Engineer: The target is bacterial ribosomal RNA small subunit methyltransferase G.

Target sequence: MKELIKKEAAKLNIVLDDEQSVRFEKYYELLKEWNEKINLTAITEKNDVAVKHFADSLGLVLLNDNSIVKKIIAGESIKIIDVGTGAGFPAIPLKIAFPKLKVTMLDSLGKRVNFLNEVISELGLQDITALHGRAEDFAGPKAMRESFDLAVSRAVANMSTLSEYCIPYVKKGGYFIAYKSGEFAKGEEKEQSLKAIKVLGGELEEVKEYTLPETDYFRCFAVVKKDKPTPGKYPRKAGTPAKEPIA

Starting minibinder sequence: MELSEEEIKKMLEKATKFILNYVKSELSAKEVEVESMKVLDAEQEDEDEYYFVVELEIRANGKRYLVNFDALPDADSDEPDYMLMEIIRLVKE

Backbone model:
């Protein structure tokens, strides 16, 4: 894993040191061990994990014209939330590669949060927290509302629904960046999401298509800029964003 | 688990329909055919919180794929909450 992830990160112009490479190796071993017990991912082959999980997560750096991504690449302290983080993608690979990030991970399944806490402990990661709960419940004025420079998500959901989960966490001038399939760039989902994004105080600034280096793994980023505060009625109560997406 | 067998089947039907629509778009396929479905795990996290680990074997564009997904279906919604999904092309022949 150490040599493999160094090679894959180098294709993204990320130079990993030995400590970072050891952290990726420990993360892979923990992922493989826990996956025997709780089905974190179907992708467990070493080369596939390095590309489809780790390198895919690090693909954020391909947005090298984005003001927040430039700061991450420069090693600045950026406050980031990962909504629906699952086994820690993209948050944990980004944290390993960019240690100054201040990371909050949010997931609805307690078993996955237990795994994330073990990864944090075993890797000795600082300034990173895993929270168990629903996205709708932590975006209130007394919690984490509009307190992050960047929200990211690799979770699968309708873009209108995902936007309601994520945009309320983003401070004005910050970004929400969704890891989407390449088909999002051409699809009706993109067009259908524009109203929800605007209502939530954002604007879809860019859809960046890419393929991971030396693969046919077609991806895109949906890049949402936070232009205005999210209206106080959003996010709606748990369940409503999925049931009745903003249209 | 507090859900009846009928309730689990119904929740999986909604999550499966959502996933098939997403996979259809992801693969640029006009049609997606499910060849098999397995529930790998099913647990109740809280009174109203359920999750399922599901594996589909599908055919799209003349190719076979394995689709693994976790679903946290909301009992009050036709769409699941966000889920993790992986699409793996089966190499057969």
């Amino acid at each position: 894993m150490k040599e493999l992830i160094k090679k894959e990160a180098a294709k993204l112009n990320i130079v990993l040191d030995d400590e970072q490479s050891v952290r990726f190796e420990k993360y892979y071993e923990l992922l493989k061990e826990w996956n025997e017990k709780i089905n974190l991912t179907a992708i467990t082959e070493k080369n596939d994990v390095a590309v489809k999980h780790f390198a895919d997560s690090l693909g954020l750096v391909l947005l090298n014209d984005n003001s927040i991504v430039k700061k991450i690449i420069a090693g600045e302290s950026i406050k980031i939330i990962d909504v629906g983080t699952g086994a820690g993608f993209p948050a944990i690979p980004l944290k390993i590669a960019f240690p100054k990030l201040k990371v909050t991970m949010l997931d609805s399944l307690g078993k996955r949060v237990n795994f994330l806490n073990e990864v944090i402990s075993e890797l000795g990661l600082q300034d990173i927290t895993a929270l168990h709960g629903r996205a709708e419940d932590f975006a209130g004025p007394k919690a984490m509302r509009e307190s992050f420079d960047l929200a990211v998500s690799r979770a699968v959901a309708n873009m209108s629904t995902l936007s309601e989960y994520c945009i309320p966490y983003v401070k004005k001038g910050g970004y929400f960046i969704a890891y989407k399939s390449g088909e999002f760039a051409k699809g009706e989902e993109k067009e259908q999401s524009l109203k929800a994004i605007k209502v939530l105080g954002g604007e879809l600034e860019e859809v960046k298509e890419y393929t991971l280096p030396e693969t046919d793994y077609f991806r895109c980023f949906a890049v949402v800029k936070k232009d205005k505060p999210t209206p106080g009625k959003y996010p709606r109560k748990a369940g409503t964003p999925a049931k009745e997406p903003i249209a | 688990m507090e859900l009846s067998e009928e309730e689990i089947k119904k929740m999986l039907e909604k999550a499966t329909k959502f996933i098939l629509n997403y996979v259809k778009s992801e693969l640029s396929a006009k049609e997606v055919e499910v060849e098999s479905m397995k529930v790998l795990d099913a647990e109740q996290e809280d009174e109203d919180e359920y999750y399922f680990v599901v594996e589909l074997e599908i055919r799209a564009n003349g190719k076979r794929y394995l689709v693994n997904f976790d679903a946290l279906p909301d009992a009050d919604s036709d769409e699941p909450d966000y889920m993790l999904m992986e699409i793996i092309r089966l190499v057969k022949e």

Analyst: Every structure and outcome here is predicted, and none is measured.

Engineer: True or false: the binder mutations Ser77Ala and Glu79Arg would cost it some binding.

Analyst: False; predicted binding is retained. In this binder loop, Ser77 rests against the target's Lys243, which alanine only grazes. Glu79 has no steady partner, whereas arginine hydrogen-bonds to the backbone of target Ala242. A small loss and a small gain may cancel. The starting design remains the parent, the design on which the next trial builds.

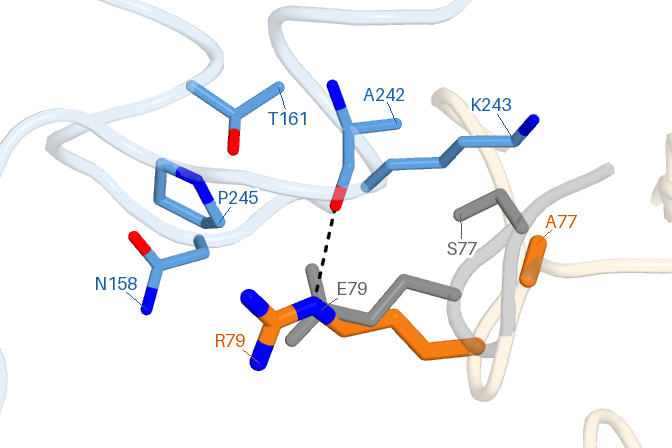
Glu79Arg and Ser77Ala near target Ala242 and Lys243, with old side chains in gray, new ones in orange and target residues in blue. In every panel, a dashed line is a polar contact in that particular model; the description keeps to bonds found in a majority of the models.

Engineer: Quick question: does Glu43Lys make the binder bind better?

Analyst: No, it is predicted to bind worse. Glu43, on the binder's first strand, lies against the target's Lys111 and forms a salt bridge with it. The variant has no reliable pose, but the likely cause is that lysine turns an attraction between opposite charges into a repulsion. Glu43 stays.

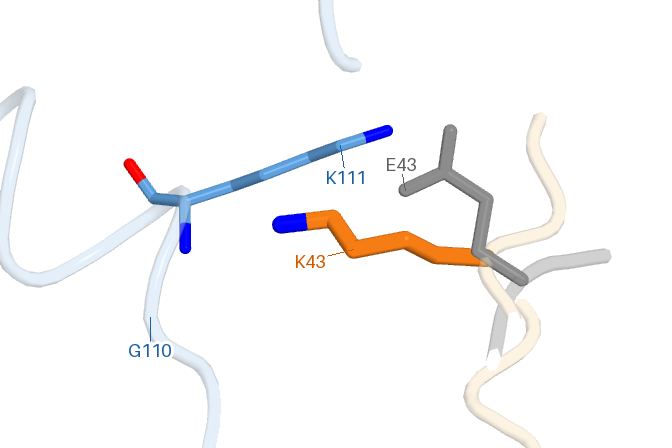
Glu43Lys laid onto the parent's pose, beside target Gly110 and Lys111.

Engineer: Is the variant with Tyr22Gln, Glu26Arg and Glu86Tyr a stronger or weaker binder than the parent?

Analyst: Weaker, by prediction, so it is dropped. On the parent's first helix, Tyr22 touches target Val156 and Glu26 hydrogen-bonds to target Ser181. On its fourth strand, Glu86 hydrogen-bonds to the target's Thr41, His53 and Ala42 backbone. A bulky, neutral tyrosine probably cannot reproduce that carboxylate network, but the variant cannot be placed with confidence, and any of the three mutations could be responsible.

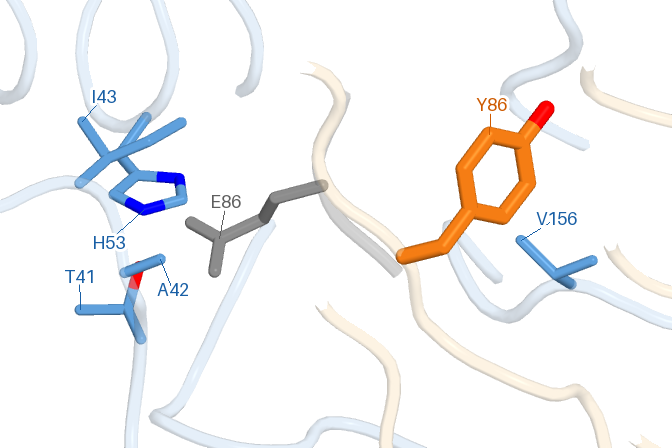
Glu86Tyr laid onto the parent's pose, among target Thr41, Ala42, Ile43 and His53.

Engineer: True or false: Asp41His with Asn68Asp would weaken binding.

Analyst: True, predicted binding falls, and the parent stands. Binder Asp41, on the first strand, only brushes target Asn39 and Lys111, while binder Asn68, on the third, sits against target Ala42. No dependable pose emerges for the variant. Removing a negative charge near the lysine could hurt, as could adding one beside a nonpolar alanine.

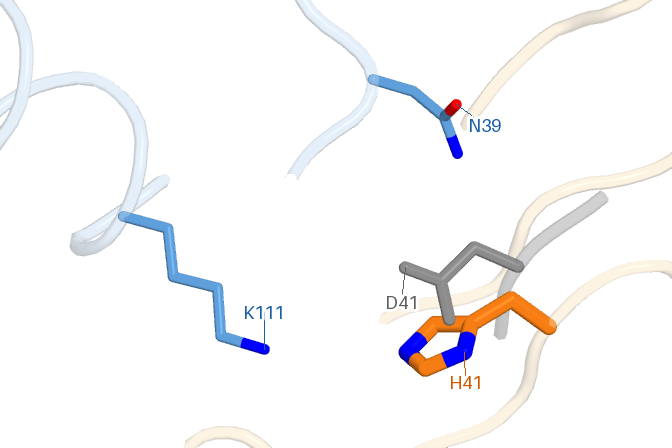
Asp41His near target Asn39 and Lys111.

Engineer: Do Glu79Asp, Tyr82Glu and Glu86Lys together improve binding?

Analyst: No, the variant is expected to bind worse and is set aside. In the parent, Glu79 has no lasting contact, the loop residue Tyr82 leans on target Tyr165, and Glu86 accepts hydrogen bonds around target Thr41. Glutamate at 82 removes a ring, and lysine at 86 puts a donor where an acceptor sits. Either may matter, though the new contacts are uncertain.

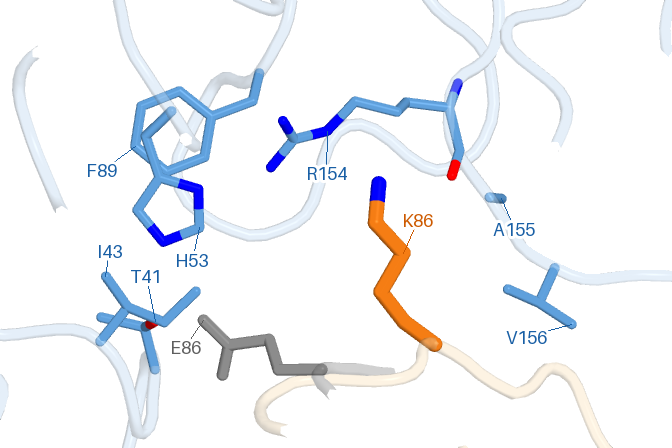
Glu86Lys laid onto the parent's pose, near target Thr41, Ile43 and His53.

Engineer: Is the Met83Arg and Leu84Ser variant stronger or weaker than the parent?

Analyst: Weaker, as modelled, so neither mutation is kept. The binder's loop residue Met83 meets target Val156 through both packing and a backbone-to-backbone hydrogen bond. Binder Leu84, on the fourth strand, nestles against target Gly86 and Arg112. The variant finds no settled position, plausibly because serine leaves that space unfilled and arginine brings charge to a hydrophobic contact.

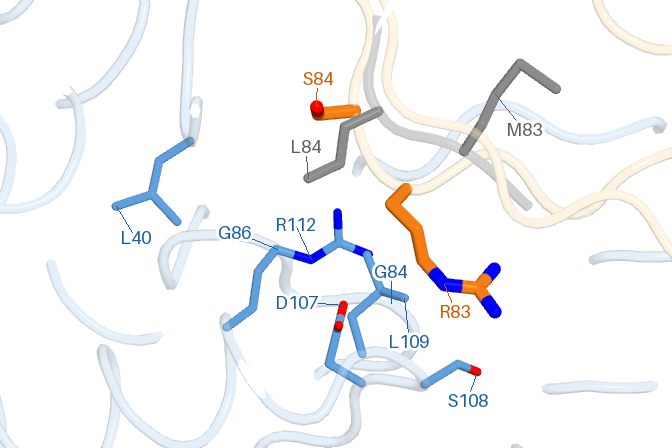
Met83Arg and Leu84Ser laid onto the parent's pose, near target Gly86, Ser108 and Arg112.

Engineer: True or false: Phe18Leu would cost the binder some of its binding.

Analyst: False; computed binding holds about level. Phe18, on the binder's first helix, only skims target Asn158, and leucine makes no persistent contact. The ring seems to contribute little in this parent, which stays as it is.

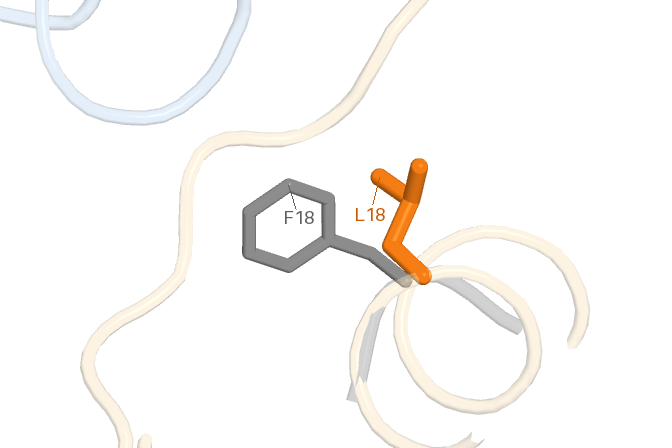
Phe18Leu, with the parent laid onto the new pose and no target residue close enough to draw.

Engineer: Does combining Glu26Lys, Val53Ile and Leu72Trp make it bind better?

Analyst: No, predicted binding is worse, and the parent is unchanged. Its Glu26 hydrogen-bonds to target Ser181, its second-strand Val53 touches target Asn39, and its loop residue Leu72 lies against target Leu109. The variant reverses a charge and enlarges two packing residues. Crowding is one possible cause, but without a trustworthy pose that is only an inference.

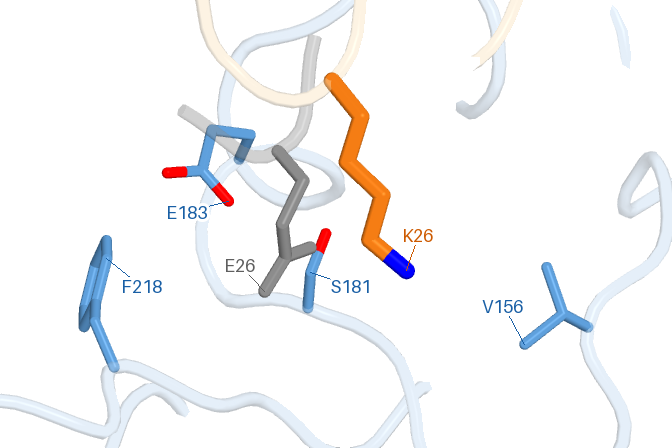
Glu26Lys near target Val156, Ser181 and Glu183.

Engineer: Is Tyr22Val a stronger or weaker binder than the parent?

Analyst: Neither; it is predicted to be about on par. Binder Tyr22 contacts target Val156, whereas valine meets neighbouring Ala157 in a shifted pose. Binder Glu26 and Leu84 pick up contact with Val156, and binder Met85 moves from it to target Arg112. This rearrangement appears to make up for the missing ring. The parent keeps Tyr22.

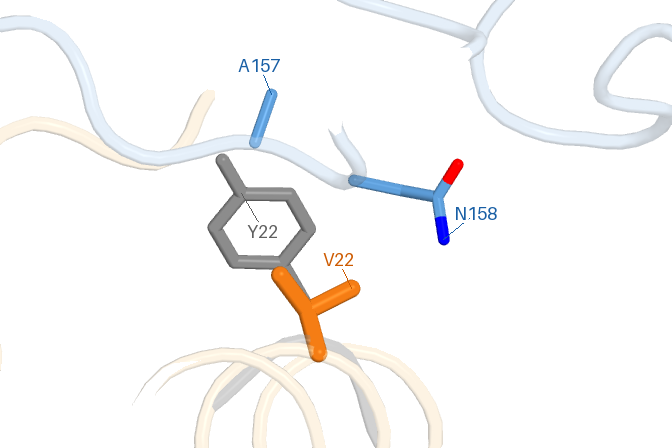
Tyr22Val near target Ala157 and Asn158, with the parent laid onto the new pose.

Engineer: True or false: Phe18Met with Glu26Asp would reduce binding.

Analyst: False; binding is expected to be retained. Methionine trades a faint contact with target Asn158 for one with target Lys243. The shorter Asp26 loses the hydrogen bond to target Ser181 and sits near the like-charged target Glu189. The pose shifts, however: binder Tyr22 gains hydrogen bonds to the target's Lys180 and Ala157 backbone, and the backbone of binder Glu79 bonds to Lys243, while binder Met85 leaves target Val156. These changes seem to balance, and neither mutation carries forward.

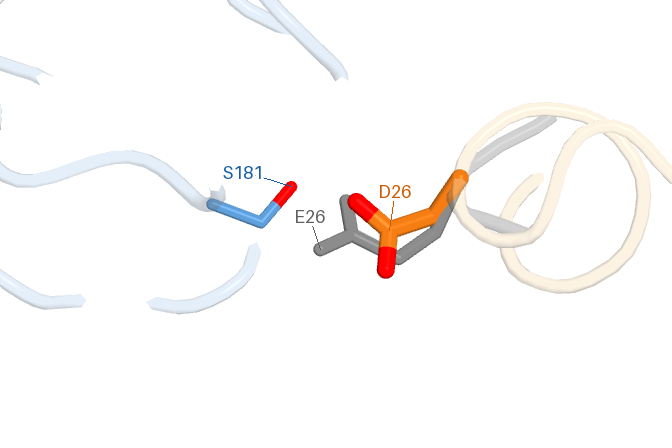
Glu26Asp near target Ser181, with the parent laid onto the new pose.

Engineer: Do Asp74Gln, Ser77Thr and Glu86Lys give better binding?

Analyst: No, modelled binding goes down, so the parent stays. Its loop residue Asp74 has no regular partner, and its Ser77 touches target Lys243. The variant's placement is unresolved. Suspicion falls on Glu86Lys, which removes the acceptor facing target Thr41 and His53 and appears in another weaker variant, although it is not isolated in either.

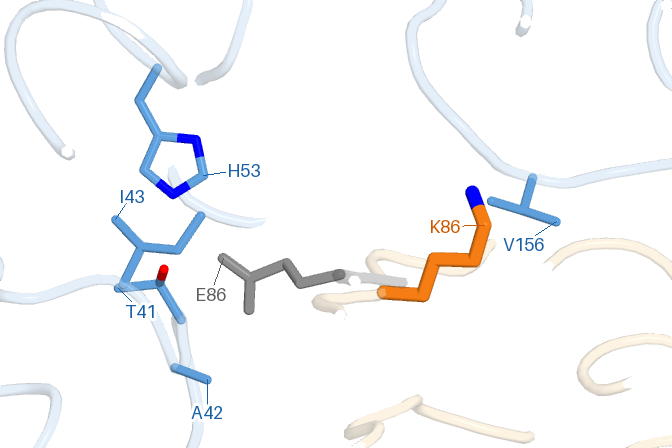
Glu86Lys among target Thr41, Ala42, Ile43 and His53.

Engineer: With Asp41Leu, Glu43Trp and Leu72Val, is the binder stronger or weaker?

Analyst: Weaker in the prediction, and all three are discarded. Two binder acids near target Lys111 become hydrophobic, removing the Glu43 salt bridge, and valine shortens the side chain that reaches target Leu109. There is no convincing pose to inspect, but the result agrees with Glu43Lys in suggesting that Lys111 favors an acidic partner.

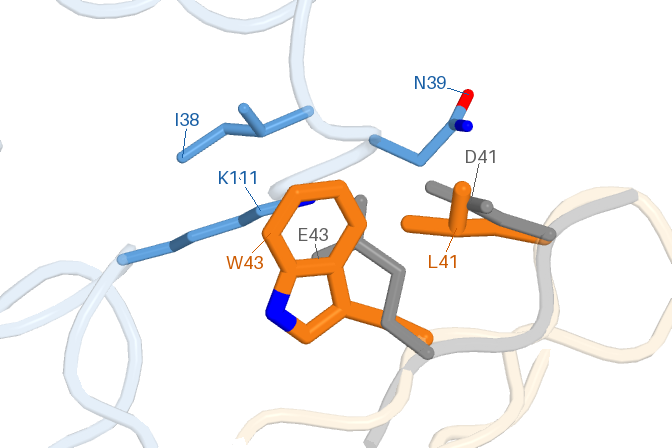
Glu43Trp and Asp41Leu laid onto the parent's pose, near target Ile38, Asn39 and Lys111.

Engineer: True or false: Asn68Gln would cost the binder some binding.

Analyst: False; it gains predicted binding and becomes the parent. On the binder's third strand, both asparagine and glutamine rest against target Ala42, so the contacts do not explain the gain. Glutamine keeps the neutral amide and adds a methylene, which may let it fit more comfortably.

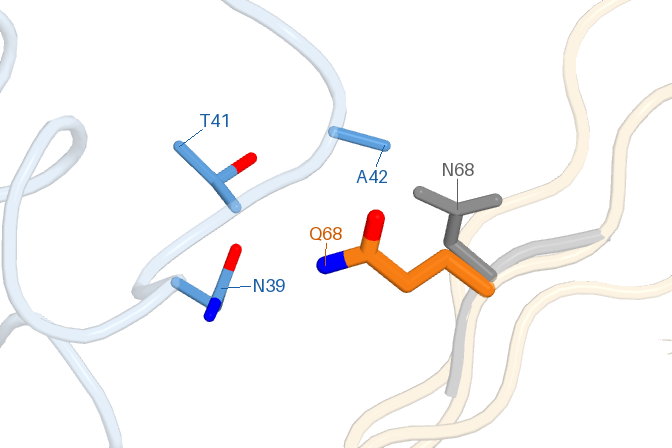
Asn68Gln beside target Asn39, Thr41 and Ala42.

Engineer: On that parent, do Glu45Ala and Tyr82Arg improve binding?

Analyst: No, the variant is predicted to bind far worse and is not kept. The parent's first-strand Glu45 lies against target Leu109, and its Tyr82 is now tucked among target Val83, Gly84, Ser108 and Tyr165. Alanine has less reach, and arginine replaces a ring with a flexible cation. Both could disturb packing, but the pose is uncertain and their effects cannot be separated.

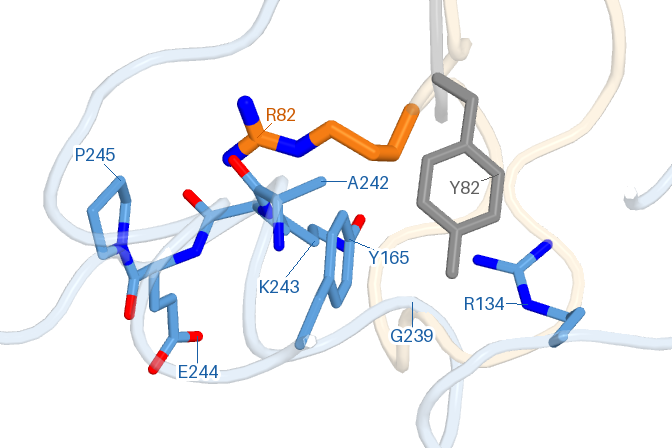
Tyr82Arg laid onto the parent's pose, near target Arg134, Tyr165 and Lys243.

Engineer: Is the Tyr51Asp, Met85Val and Glu86Asp variant stronger or weaker than the parent?

Analyst: Far weaker, as computed, so the parent stands. Its second-strand Tyr51 covers target Leu109, its Met85 just reaches target Val156, and its Glu86 bonds to target Thr41, Ala42 and His53. The variant has no clear bound arrangement. Putting a charge in place of a ring beside leucine could be costly, though the shorter side chains at 85 and 86 may also contribute.

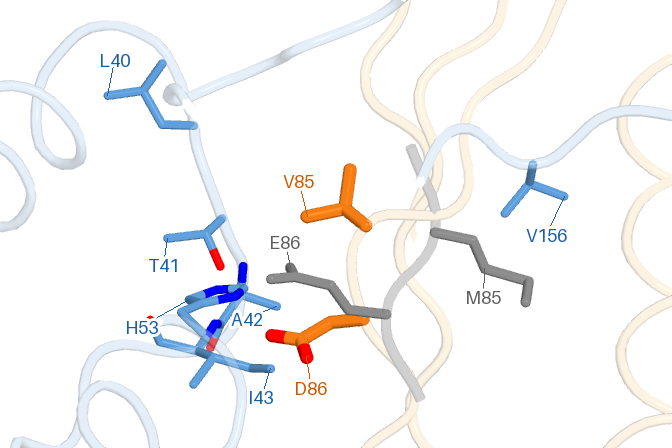
Glu86Asp and Met85Val laid onto the parent's pose, near target Thr41, His53 and Val156.

Engineer: True or false: Asp74Tyr, Glu86Asp and Ile88Val together would weaken binding.

Analyst: False; predicted binding rises greatly, and this becomes the parent. Where binder Asp74 has no stable contact, tyrosine hydrogen-bonds to target Arg134 and lies against it and Gly239. Binder Asp86 loses target His53 but keeps the bonds to Thr41 and the Ala42 backbone. Binder Val88, on the fourth strand, touches target Ala42 and Ile43 as isoleucine does.

An aromatic ring suits arginine's flat guanidinium group, so the tyrosine is a plausible contributor, but no mutation is isolated. Asp86 is tolerated here, which suggests that the previous trial's loss owes more to Tyr51Asp or Met85Val.

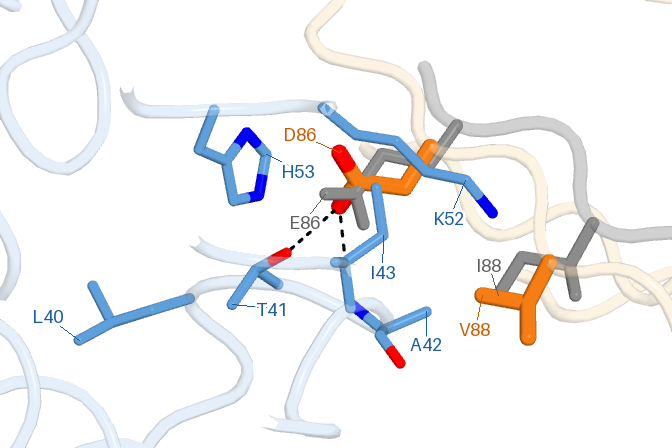
Glu86Asp and Ile88Val near target Thr41, Ala42, Ile43 and His53.

Engineer: Quick question: does Met83Ala make it bind better?

Analyst: No, it is expected to bind worse, so Met83 stays. The backbone hydrogen bond to target Val156 survives, and the contact changes lie elsewhere. Binder Phe18 loses target Asn158, and binder Tyr22 leaves target Ser181 to hydrogen-bond with Glu189 and the Ala157 backbone. The methionine side chain may therefore help position the binder's helix against the target.

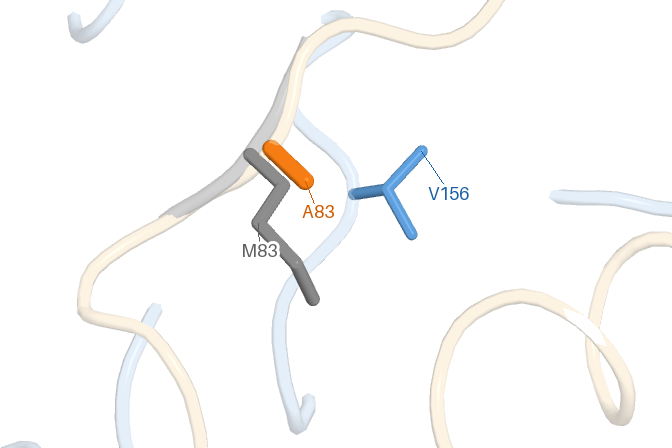
Met83Ala beside target Val156.

Engineer: Is the Asp70Ser and Tyr82Arg variant stronger or weaker than the parent?

Analyst: Stronger, by prediction, and both mutations are kept. On the binder's third strand, Ser70 replaces a salt bridge to target Arg112 with a hydrogen bond. Binder Arg82 still hydrogen-bonds to target Ser108, but gives up tyrosine's packing with target Gly84, Ala155 and Tyr165 and approaches the like-charged Arg134. Binder Asp48 takes over from binder Asp81 in a salt bridge to Arg134, while binder Glu26 and Leu40 gain contact with target Ser181 and Asn39, respectively.

The local contacts do not readily explain the gain, so those wider adjustments may matter. Since Tyr82Arg also appears in a far weaker variant, its effect may depend on the surrounding sequence.

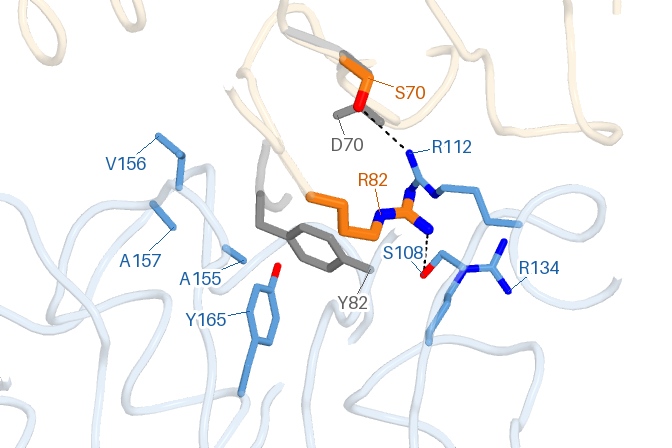
Tyr82Arg and Asp70Ser near target Ser108, Arg112, Arg134 and Tyr165.

Engineer: Which design is best overall?

Analyst: That one, carrying Asn68Gln, Asp70Ser, Asp74Tyr, Tyr82Arg, Glu86Asp and Ile88Val. It is predicted to bind far better than the start, with a confidently modelled interface.

Final sequence: MELSEEEIKKMLEKATKFILNYVKSELSAKEVEVESMKVLDAEQEDEDEYYFVVELEIRANGKRYLVQFSALPYADSDEPDRMLMDIVRLVKE

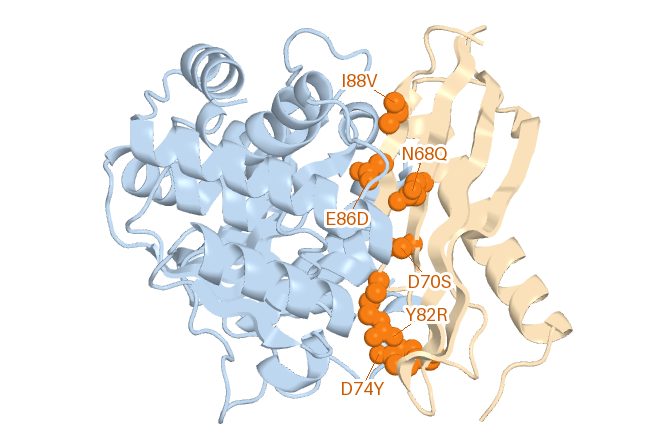
The whole final complex, with the target in pale blue, the binder in pale orange and side chains that differ from the start as orange spheres.

Engineer: What does this target want from a binder?

Analyst: The predictions favor an interface built around the binder's fourth strand and the loop before it. That means methionine at 83, with its backbone bonded to target Val156, leucine at 84 against target Arg112, an acid at 86 for target Thr41 and the Ala42 backbone, and a branched hydrophobic residue at 88 over target Ala42 and Ile43. Nearby, glutamine at 68 gives the only gain traced to a single mutation.

They also favor acids facing the target's basic residues, with binder Asp41 and Glu43 at Lys111, and binder Asp46, Asp48 and Glu49 around Arg134. Binder Tyr51 covers target Leu109, and binder Tyr74 lies against Arg134. Tyr74, Ser70 and Arg82 are supported only in combination with other mutations, while helix positions 18, 22 and 26 tolerate some change.

The predictions argue against a positive charge at binder position 43 and against trimming 83 to alanine. Less certainly, because the mutations come in groups, they disfavor lysine or tyrosine at 86, a basic residue at 26, aspartate at 51 or 68, and serine at 84.